Engineer: The target is small ribosomal subunit protein uS15: MTVSKERKAELTAEFGATPQDTGNPRVQVAILTERIRELTEHMKSHQKDFHTRRGLLMLVGRRRRLLSYIKKNDILEYRELIAKLGIRDNIQ

The starting nanobody, numbered sequentially along its chain, is: QLQLVESGGGLVQAGGSLRLSCTASGSTALMGWFRQGPGKEREFVAVIDTKDGKTYYVDSVKGRFTISRDNAKNTLYLQMNSLKSEDTAVYYCAATSPFYPQKNYWGKGTRVTVSS

The two are predicted to dock like this:
């Protein structure tokens, strides 16, 4: 697993309502973003790791679906979240 | 039920300044500003997290607009400087409640017109 248990706990505390709020879509987006960044960095030095590249693309798709859900339900939260995490606004 | 009341809109010449205010009737988690120009969809302007004071802006207003909050008065501000004709819009205050997550509350809006 590319995101440590300790790091997940930090992200849950920062982005969730409680330290146990691991199912919160906001927290899930934060964890996915960190994983995506780690795998993107990995791909710079492992260009032929096609299994990891496919996994990265699947994570990007999963994050996009979660962001779409958040945007539909709470546009103010969506805007704060993407700005806080440095994600470009590509959700329609 | 959280209620938001905006004020401070008006007519101003390009290059001028205005300050918008929004008073909330109760506790908020996030507060922000959106705007809707003529014939356009509502767009994000700025947001502040009331817990840690961090702010975020749409790129087109960075350096010109400042969002801030007076916790004692439960009032959100938007200081708008160096106004341009494209800033003409109805400005809406928005907030989330810590008690009813996943719901945005909206004010009725205050109109800003920037003449050239």
């Amino acid at each position: 697993m590319t995101v440590s248990k300790e790091r997940k706990a930090e992200l849950t505390a920062e982005f969730g309502a409680t330290p146990q709020d691991t199912g919160n879509p906001r927290v899930q987006v934060a964890i996915l973003t960190e994983r995506i960044r780690e795998l993107t960095e990995h791909m710079k030095s492992h260009q032929k790791d096609f299994h990891t590249r496919r996994g990265l693309l699947m994570l990007v798709g999963r994050r996009r679906r979660l962001l779409s859900y958040i945007k539909k339900n709470d546009i103010l939260e969506y805007r704060e979240l993407i700005a806080k995490l440095g994600i470009r606004d590509n959700i329609q | 039920q959280l209620q938001l009341v905006e004020s401070g809109g008006g007519l101003v010449q390009a290059g001028g300044s205005l300050r918008l205010s929004c008073t909330a009737s109760g506790s908020t988690a996030l507060m922000g500003w959106f705007r809707q120009g003529p014939g356009k969809e509502r767009e994000f302007v700025a947001v502040i997290d009331t817990k840690d004071g961090k702010t975020y802006y749409v790129d087109s207003v960075k350096g010109r607009f400042t969002i801030s909050r007076d916790n004692a008065k439960n009032t959100l501000y938007l200081q708008m400087n160096s106004l341009k004709s494209e800033d003409t819009a109805v400005y809406y205050c928005a907030a989330t409640s810590p008690f009813y997550p996943q719901k945005n509350y909206w004010g009725k809006g205050t109109r800003v017109t920037v003449s050239s």

Analyst: All structures and binding effects here are computational predictions, with no experimental measurements behind them.

Engineer: Would the binder's Asn104Asp variant be preferred over the starting design for engaging the target?

Analyst: No, the start is predicted to bind far better and stays our reference. Binder Asn104 hydrogen-bonds to target Asp74 and to the backbone of Ile75 and Leu76, whereas the variant has no reliable bound pose. Aspartate has a similar shape, but it probably suffers from losing the amide donor and facing another acid.

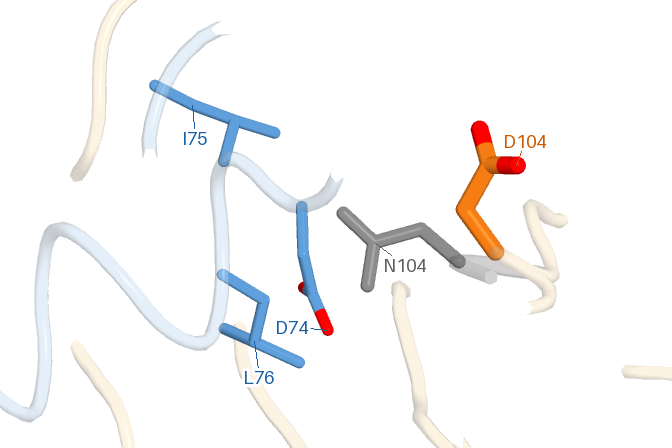
Asn104Asp is laid onto the earlier pose, with the old side chain gray, the new one orange and target Asp74, Ile75 and Leu76 blue. Throughout, dashed lines are the polar contacts of just the one model drawn; the discussion ignores those that don't recur across predictions.

Engineer: Is Asp49Asn favourable or unfavourable for binding?

Analyst: Strongly favourable, by prediction, and it becomes the reference. Binder Asp49 puts a negative charge near target Glu80, while asparagine hydrogen-bonds to it, likely turning repulsion into attraction. Nearby, binder Lys51 bonds to the target's Ala13 backbone and binder Asp52 forms a salt bridge with target Lys84, although binder Lys54 also brings a like charge near that lysine.

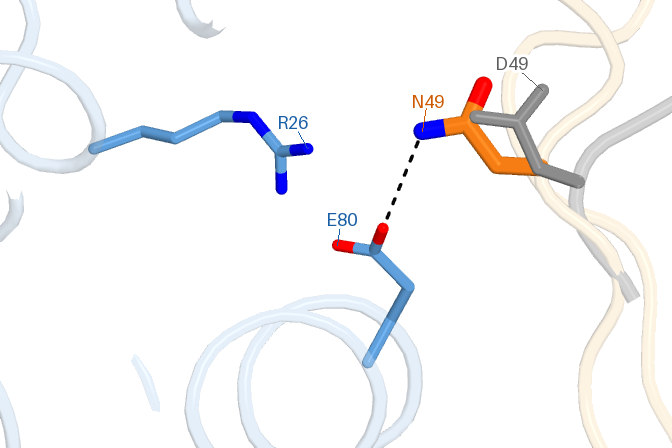
Asp49Asn is shown with target Arg26 and Glu80.

Engineer: Does binding survive Asn104Tyr intact?

Analyst: No, it is predicted to weaken sharply, so Asn104 stays. The asparagine's bonds to target Asp74 and the neighbouring backbone give way to a complex that cannot be placed with confidence. A bulky ring probably cannot reproduce the short, directional contacts of an amide.

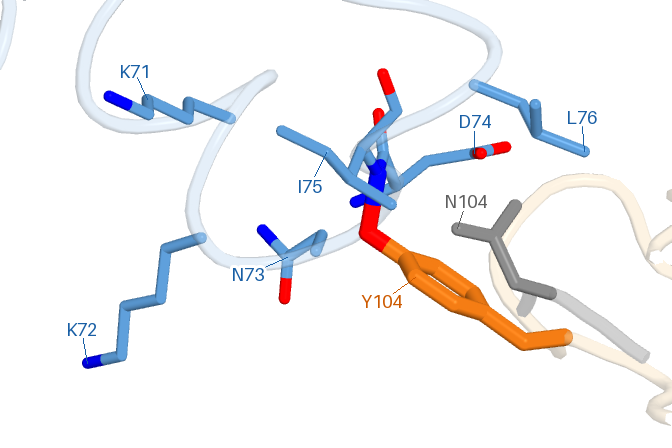
Asn104Tyr is shown with the target stretch from Lys71 to Leu76.

Engineer: How would you describe the impact of Tyr56Glu on binding?

Analyst: Very negative in the prediction, and the reference stands. Binder Tyr56 lies against Glu80, Ala83 and Lys84 on a target helix, but glutamate yields no convincing pose. Any attraction to Lys84 apparently fails to make up for removing the ring and adding an acid near Glu80.

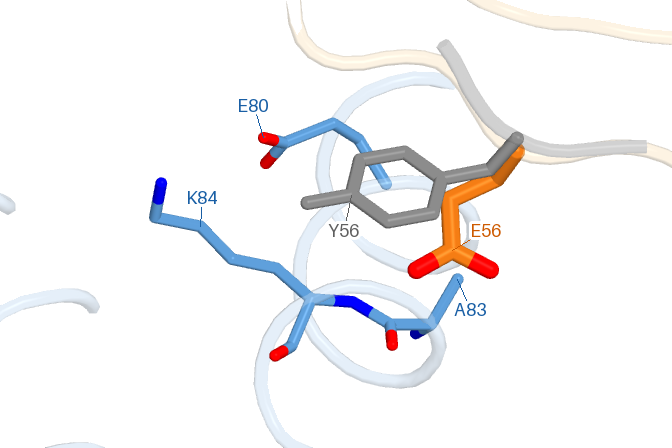
Tyr56Glu is laid onto the earlier pose beside target Glu80, Ala83 and Lys84.

Engineer: Would the Phe99Gly variant be preferred over the reference?

Analyst: Yes, it is predicted to bind better, and the swap is kept. Binder Phe99 has no consistent target contact, and glycine only grazes target Ala17. Elsewhere, binder Thr96 gains packing and a hydrogen bond with target Asp74, and binder Tyr100 meets target Asn24, while binder Asn104 loses its bond to the target's Leu76 backbone. Glycine may let the loop settle differently.

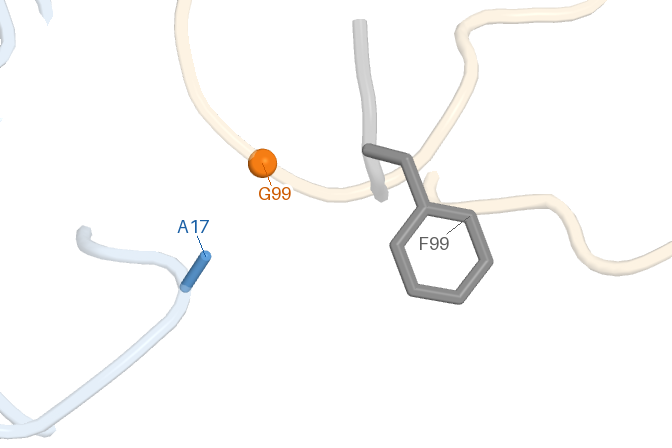
Phe99Gly is shown near target Ala17, with the old binder laid onto the new pose.

Engineer: Is Asn104Arg favourable or unfavourable?

Analyst: Strongly unfavourable, as modelled, so it is dropped. Binder Asn104 rests against target Asp74 and hydrogen-bonds to it, while arginine leaves the binding mode unresolved. An opposite charge looks attractive, but this side chain is probably too long for such a close approach.

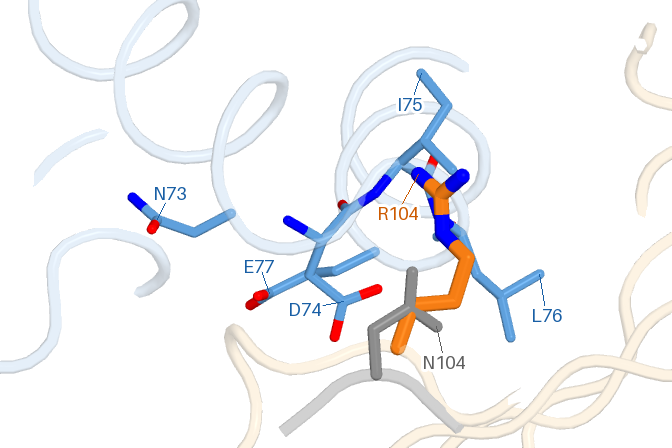
Asn104Arg is laid onto the earlier pose beside target residues Asn73 to Glu77.

Engineer: Does binding survive Tyr56Ile intact?

Analyst: No, predicted binding falls steeply, and Tyr56 stays. The tyrosine covers target Glu80, Ala83 and Lys84, whereas isoleucine gives no dependable complex. Hydrophobicity alone seems insufficient, perhaps because a short, branched side chain cannot span the same stretch of helix.

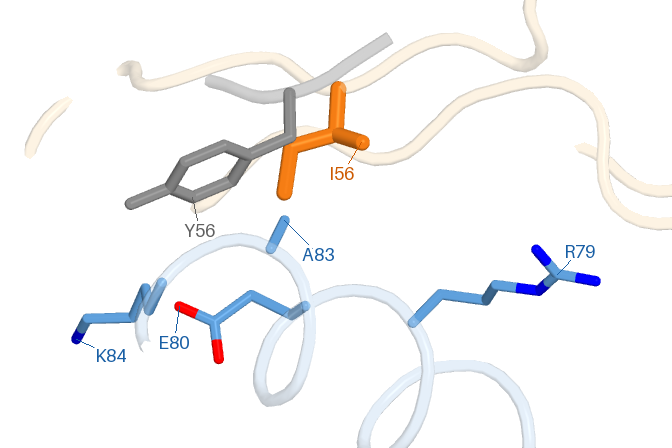
Tyr56Ile is shown with target Arg79, Glu80, Ala83 and Lys84.

Engineer: What impact does Thr96Pro have on binding?

Analyst: A negative one is expected, so the reference keeps threonine. Binder Thr96 packs against target Asp74 and hydrogen-bonds to it, while proline merely brushes target Asp74 and Leu76. Binder Tyr100 also loses contact with target Asn24 and Pro25. Proline has no hydrogen-bond donor and restricts the backbone, which could explain both the local and the more distant loss.

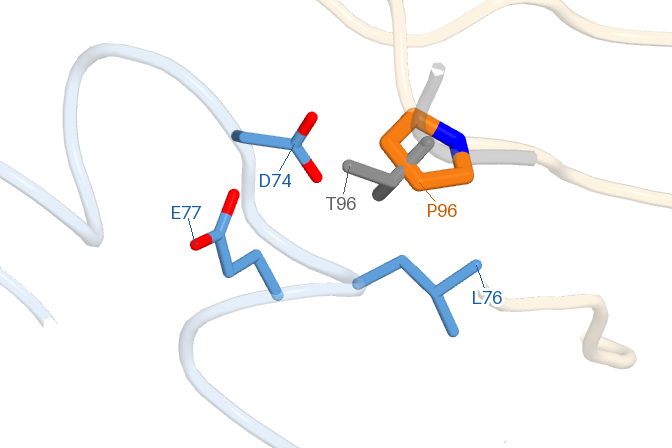
Thr96Pro is shown with target Asp74, Leu76 and Glu77.

Engineer: Would the Asn104Lys variant be preferred for engaging the target?

Analyst: No, the reference is predicted to bind far better and is retained. Asparagine's close contact with target Asp74 is replaced by no trustworthy arrangement. Lysine fares like arginine, suggesting that size and hydrogen-bond geometry matter more here than complementary charge.

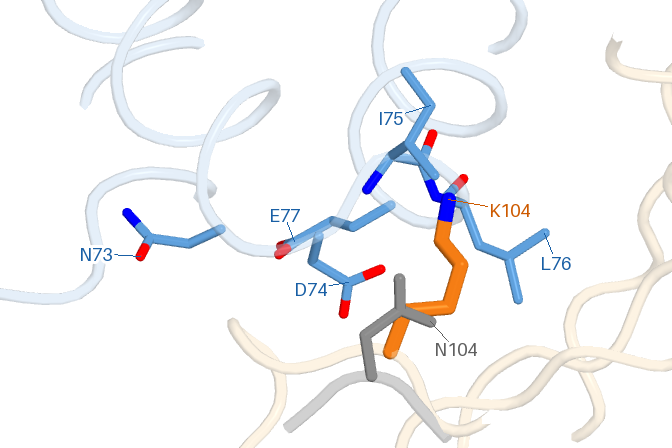
Asn104Lys is laid onto the earlier pose beside target residues Asn73 to Glu77.

Engineer: Is Tyr100Val favourable or unfavourable for binding?

Analyst: Neither; the prediction looks neutral, and the reference is unchanged. Binder Tyr100 leans on target Asn24 and Pro25, while valine finds no lasting partner, and binder Thr96 lets go of target Asp74. In possible compensation, binder Gln102 packs against target Tyr69 and Asn73, and binder Asn104 regains its bond to the target's Leu76 backbone.

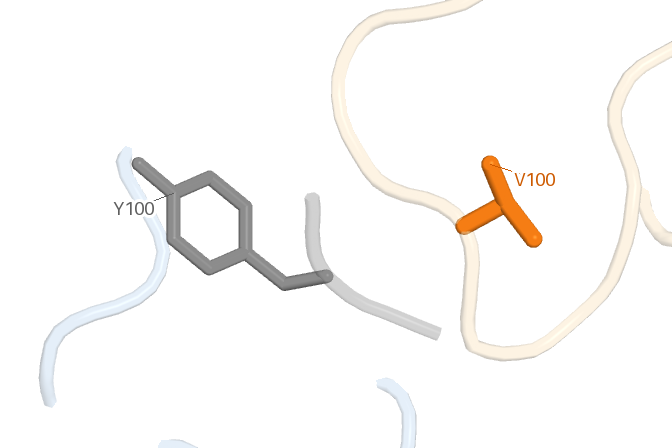
Tyr100Val is shown with the old binder laid onto the new pose and no target residue close enough to draw.

Engineer: Does binding survive Tyr56Asn intact?

Analyst: No, it weakens greatly in the model, so the swap is discarded. Tyrosine's packing on target Glu80, Ala83 and Lys84 gives way to an uncertain pose. A small amide could pair with charged neighbours in principle, but it probably lacks the reach and flat surface used here.

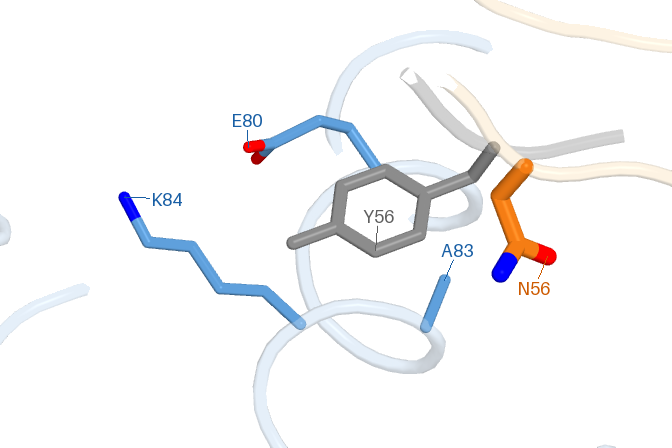
Tyr56Asn is shown with target Glu80, Ala83 and Lys84.

Engineer: How would you describe the impact of Tyr56Trp?

Analyst: Strongly negative, according to the prediction, and tyrosine remains. Tryptophan still packs against target Glu80, Ala83 and Lys84, while binder Thr96 trades its packing and hydrogen bond with target Asp74 for contact with target Leu76. These changes do not fully explain so large a drop, but an aromatic ring alone appears not to suffice.

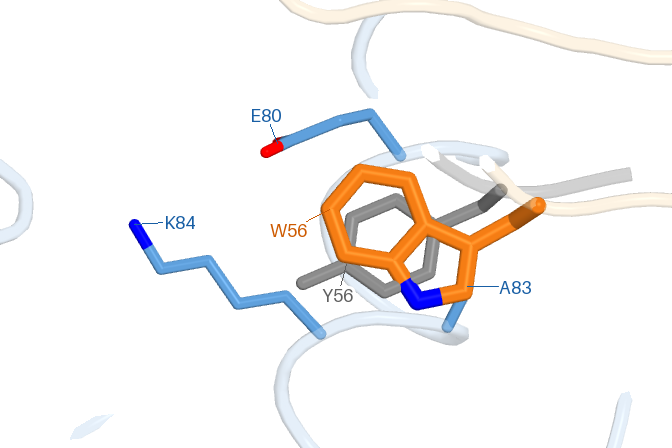
Tyr56Trp is shown with target Glu80, Ala83 and Lys84.

Engineer: Would the Asn49His variant be preferred over the reference?

Analyst: No, the reference has far better predicted binding and stays. Binder Asn49 hydrogen-bonds to target Glu80, but with histidine no credible pose emerges. Histidine can also donate a hydrogen bond, so the difficulty may lie in the bulk of its ring or the placement of its donor.

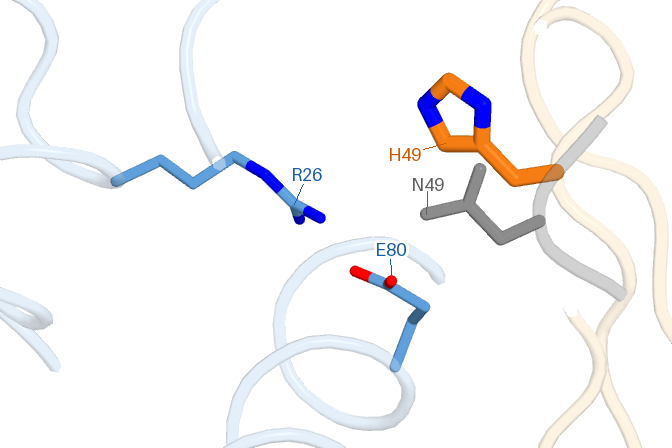
Asn49His is shown with target Arg26 and Glu80.

Engineer: Is Leu30Tyr favourable or unfavourable?

Analyst: Unfavourable, as computed, so leucine is kept. Both side chains sit against target Leu76, Glu77 and Glu80, and tyrosine adds a hydrogen bond to target Arg26. Binder Ala94 gains contact with target Leu76, but binder Tyr100 leaves target Asn24 and Pro25. The larger ring may disturb the neighbouring loop by more than its new bond repays.

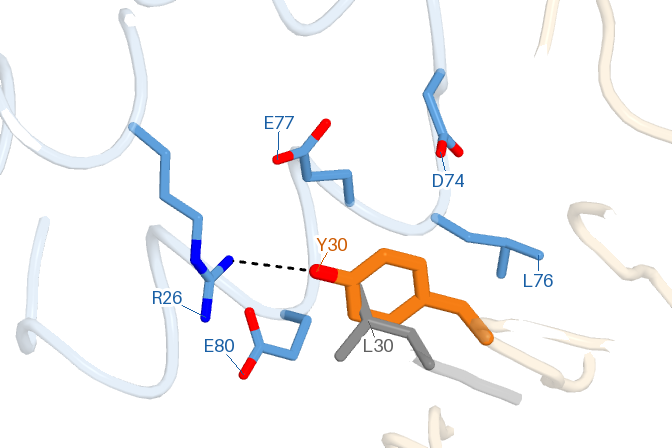
Leu30Tyr is shown with target Arg26, Asp74, Leu76, Glu77 and Glu80.

Engineer: Does binding survive Tyr56Arg intact?

Analyst: No, it is expected to weaken severely, and the reference holds. Where tyrosine lies across target Glu80, Ala83 and Lys84, arginine produces no well-defined complex. It might pair with Glu80, but it would also approach the positive Lys84, and it probably cannot match the ring's fit.

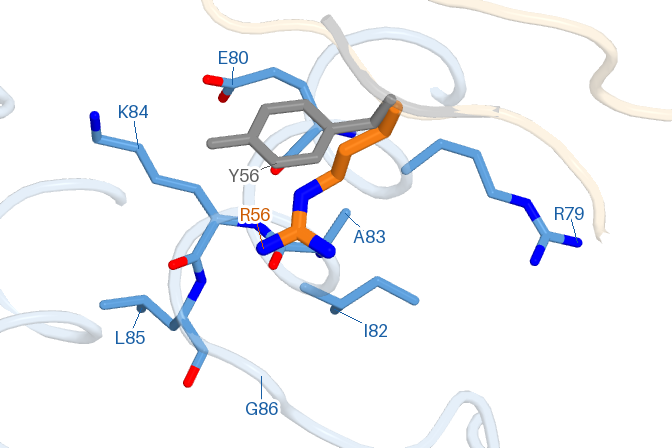
Tyr56Arg is laid onto the earlier pose near target residues including Arg79, Glu80, Ala83 and Lys84.

Engineer: How would you describe the impact of Pro101Gln on binding?

Analyst: Positive in the prediction, and this variant becomes the reference. Neither residue makes steady contact with the target. Next door, binder Tyr100 moves its packing from target Asn24 and Pro25 to Gly16 and Arg26, and its backbone hydrogen-bonds to target Asn24. The benefit is probably indirect, coming from the release of proline's constraint on the loop.

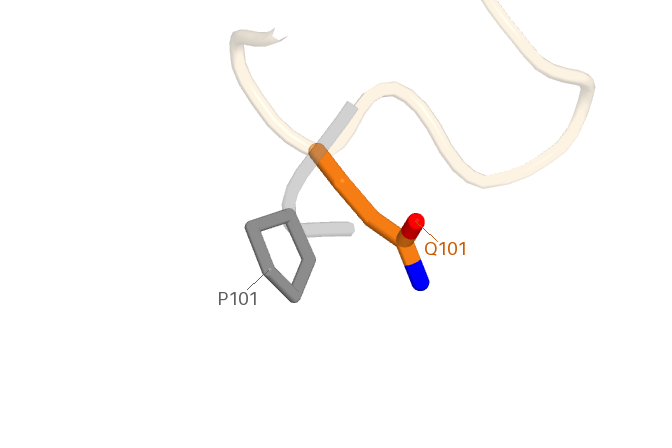
Pro101Gln is shown with no target residue close enough to draw.

Engineer: Would the Gln102Gly variant be preferred for engaging the target?

Analyst: No, the reference is modelled to bind better, so glutamine stays. Binder Gln102 hydrogen-bonds to target Asn24 and Glu77 and packs against Pro25, Tyr69 and Ile70, while glycine only skims target Asn73 and Asp74. Binder Thr96 also loses target Asp74. Binder Tyr100 repacks and binder Asn104 regains its bond to the target's Leu76 backbone, apparently without replacing what the long amide supplies.

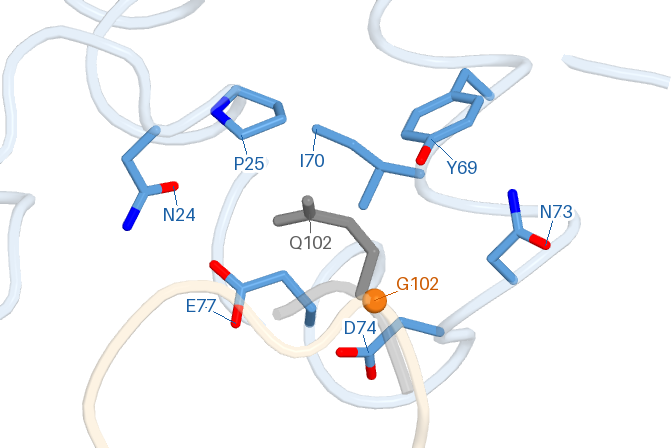
Gln102Gly is shown with target residues including Asn24, Pro25, Tyr69, Ile70 and Glu77.

Engineer: Is Gly32Tyr favourable or unfavourable for binding?

Analyst: Highly unfavourable, by prediction, and it is not carried forward. Binder Gly32 makes only glancing contact with target Leu76, and the tyrosine variant cannot be placed reliably. The absence of a side chain may be what leaves room for that leucine.

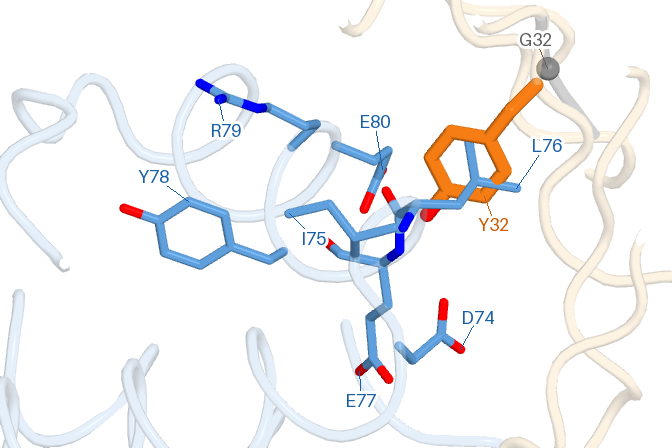
Gly32Tyr is laid onto the earlier pose beside target residues Asp74 to Glu80.

Engineer: Does binding survive Lys51Arg intact?

Analyst: Yes, predicted binding is about the same, and the reference keeps lysine. Binder Lys51 hydrogen-bonds to the target backbone at Ala13, while arginine does so at Gly16. One long, positive donor seems able to stand in for the other.

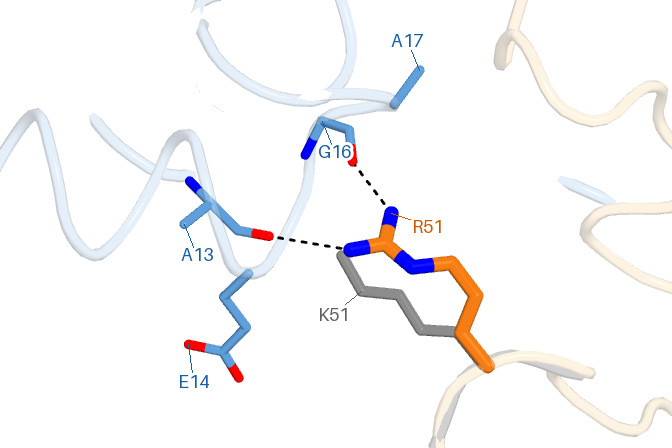
Lys51Arg is shown with target Ala13, Glu14, Gly16 and Ala17.

Engineer: Which design ranks highest overall?

Analyst: The one carrying Asp49Asn, Phe99Gly and Pro101Gln. It is predicted to bind far better than the start, with a confidently modelled interface. Its sequence is: QLQLVESGGGLVQAGGSLRLSCTASGSTALMGWFRQGPGKEREFVAVINTKDGKTYYVDSVKGRFTISRDNAKNTLYLQMNSLKSEDTAVYYCAATSPGYQQKNYWGKGTRVTVSS

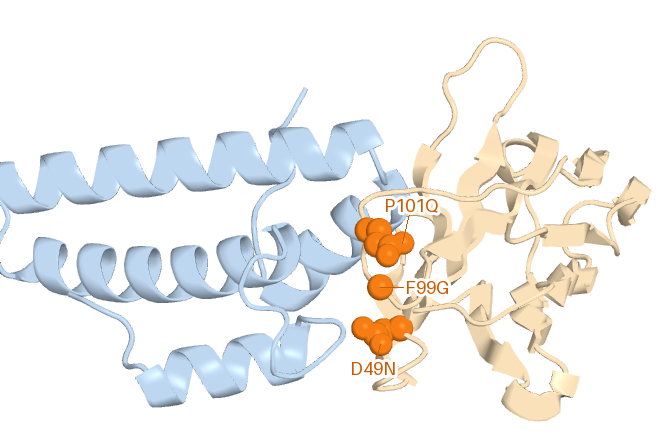
The whole final complex is shown with the target pale blue, the binder pale orange and the side chains that differ from the start as orange spheres.

Engineer: What does this target want from a binder?

Analyst: The predictions favour neutral hydrogen-bond donors facing the target's acids: binder Asn49 at Glu80, Asn104 and Thr96 at Asp74, and Gln102 at Glu77. They also favour binder Tyr56 across target Glu80, Ala83 and Lys84, where every replacement tried does far worse, even tryptophan.

Binder Leu30, Phe34, Val47 and Trp106 provide hydrophobic cover around target Ile75 and Leu76, while binder Phe44 meets target Arg79 and binder Asp52 pairs with target Lys84. Of these, only Leu30 is varied, and it is preferred over tyrosine. In the binder's long loop, Gly99 and Gln101 seem to help by letting their neighbours reach the target, and positions 51 and 100 each tolerate the one swap tried.

On the binder, the predictions argue against aspartate or histidine at 49, charge or a large ring at 104, tyrosine at 32, proline at 96 or 101, and removing the side chain at 102. At this site, a close-fitting polar group appears to be worth more than an opposite charge.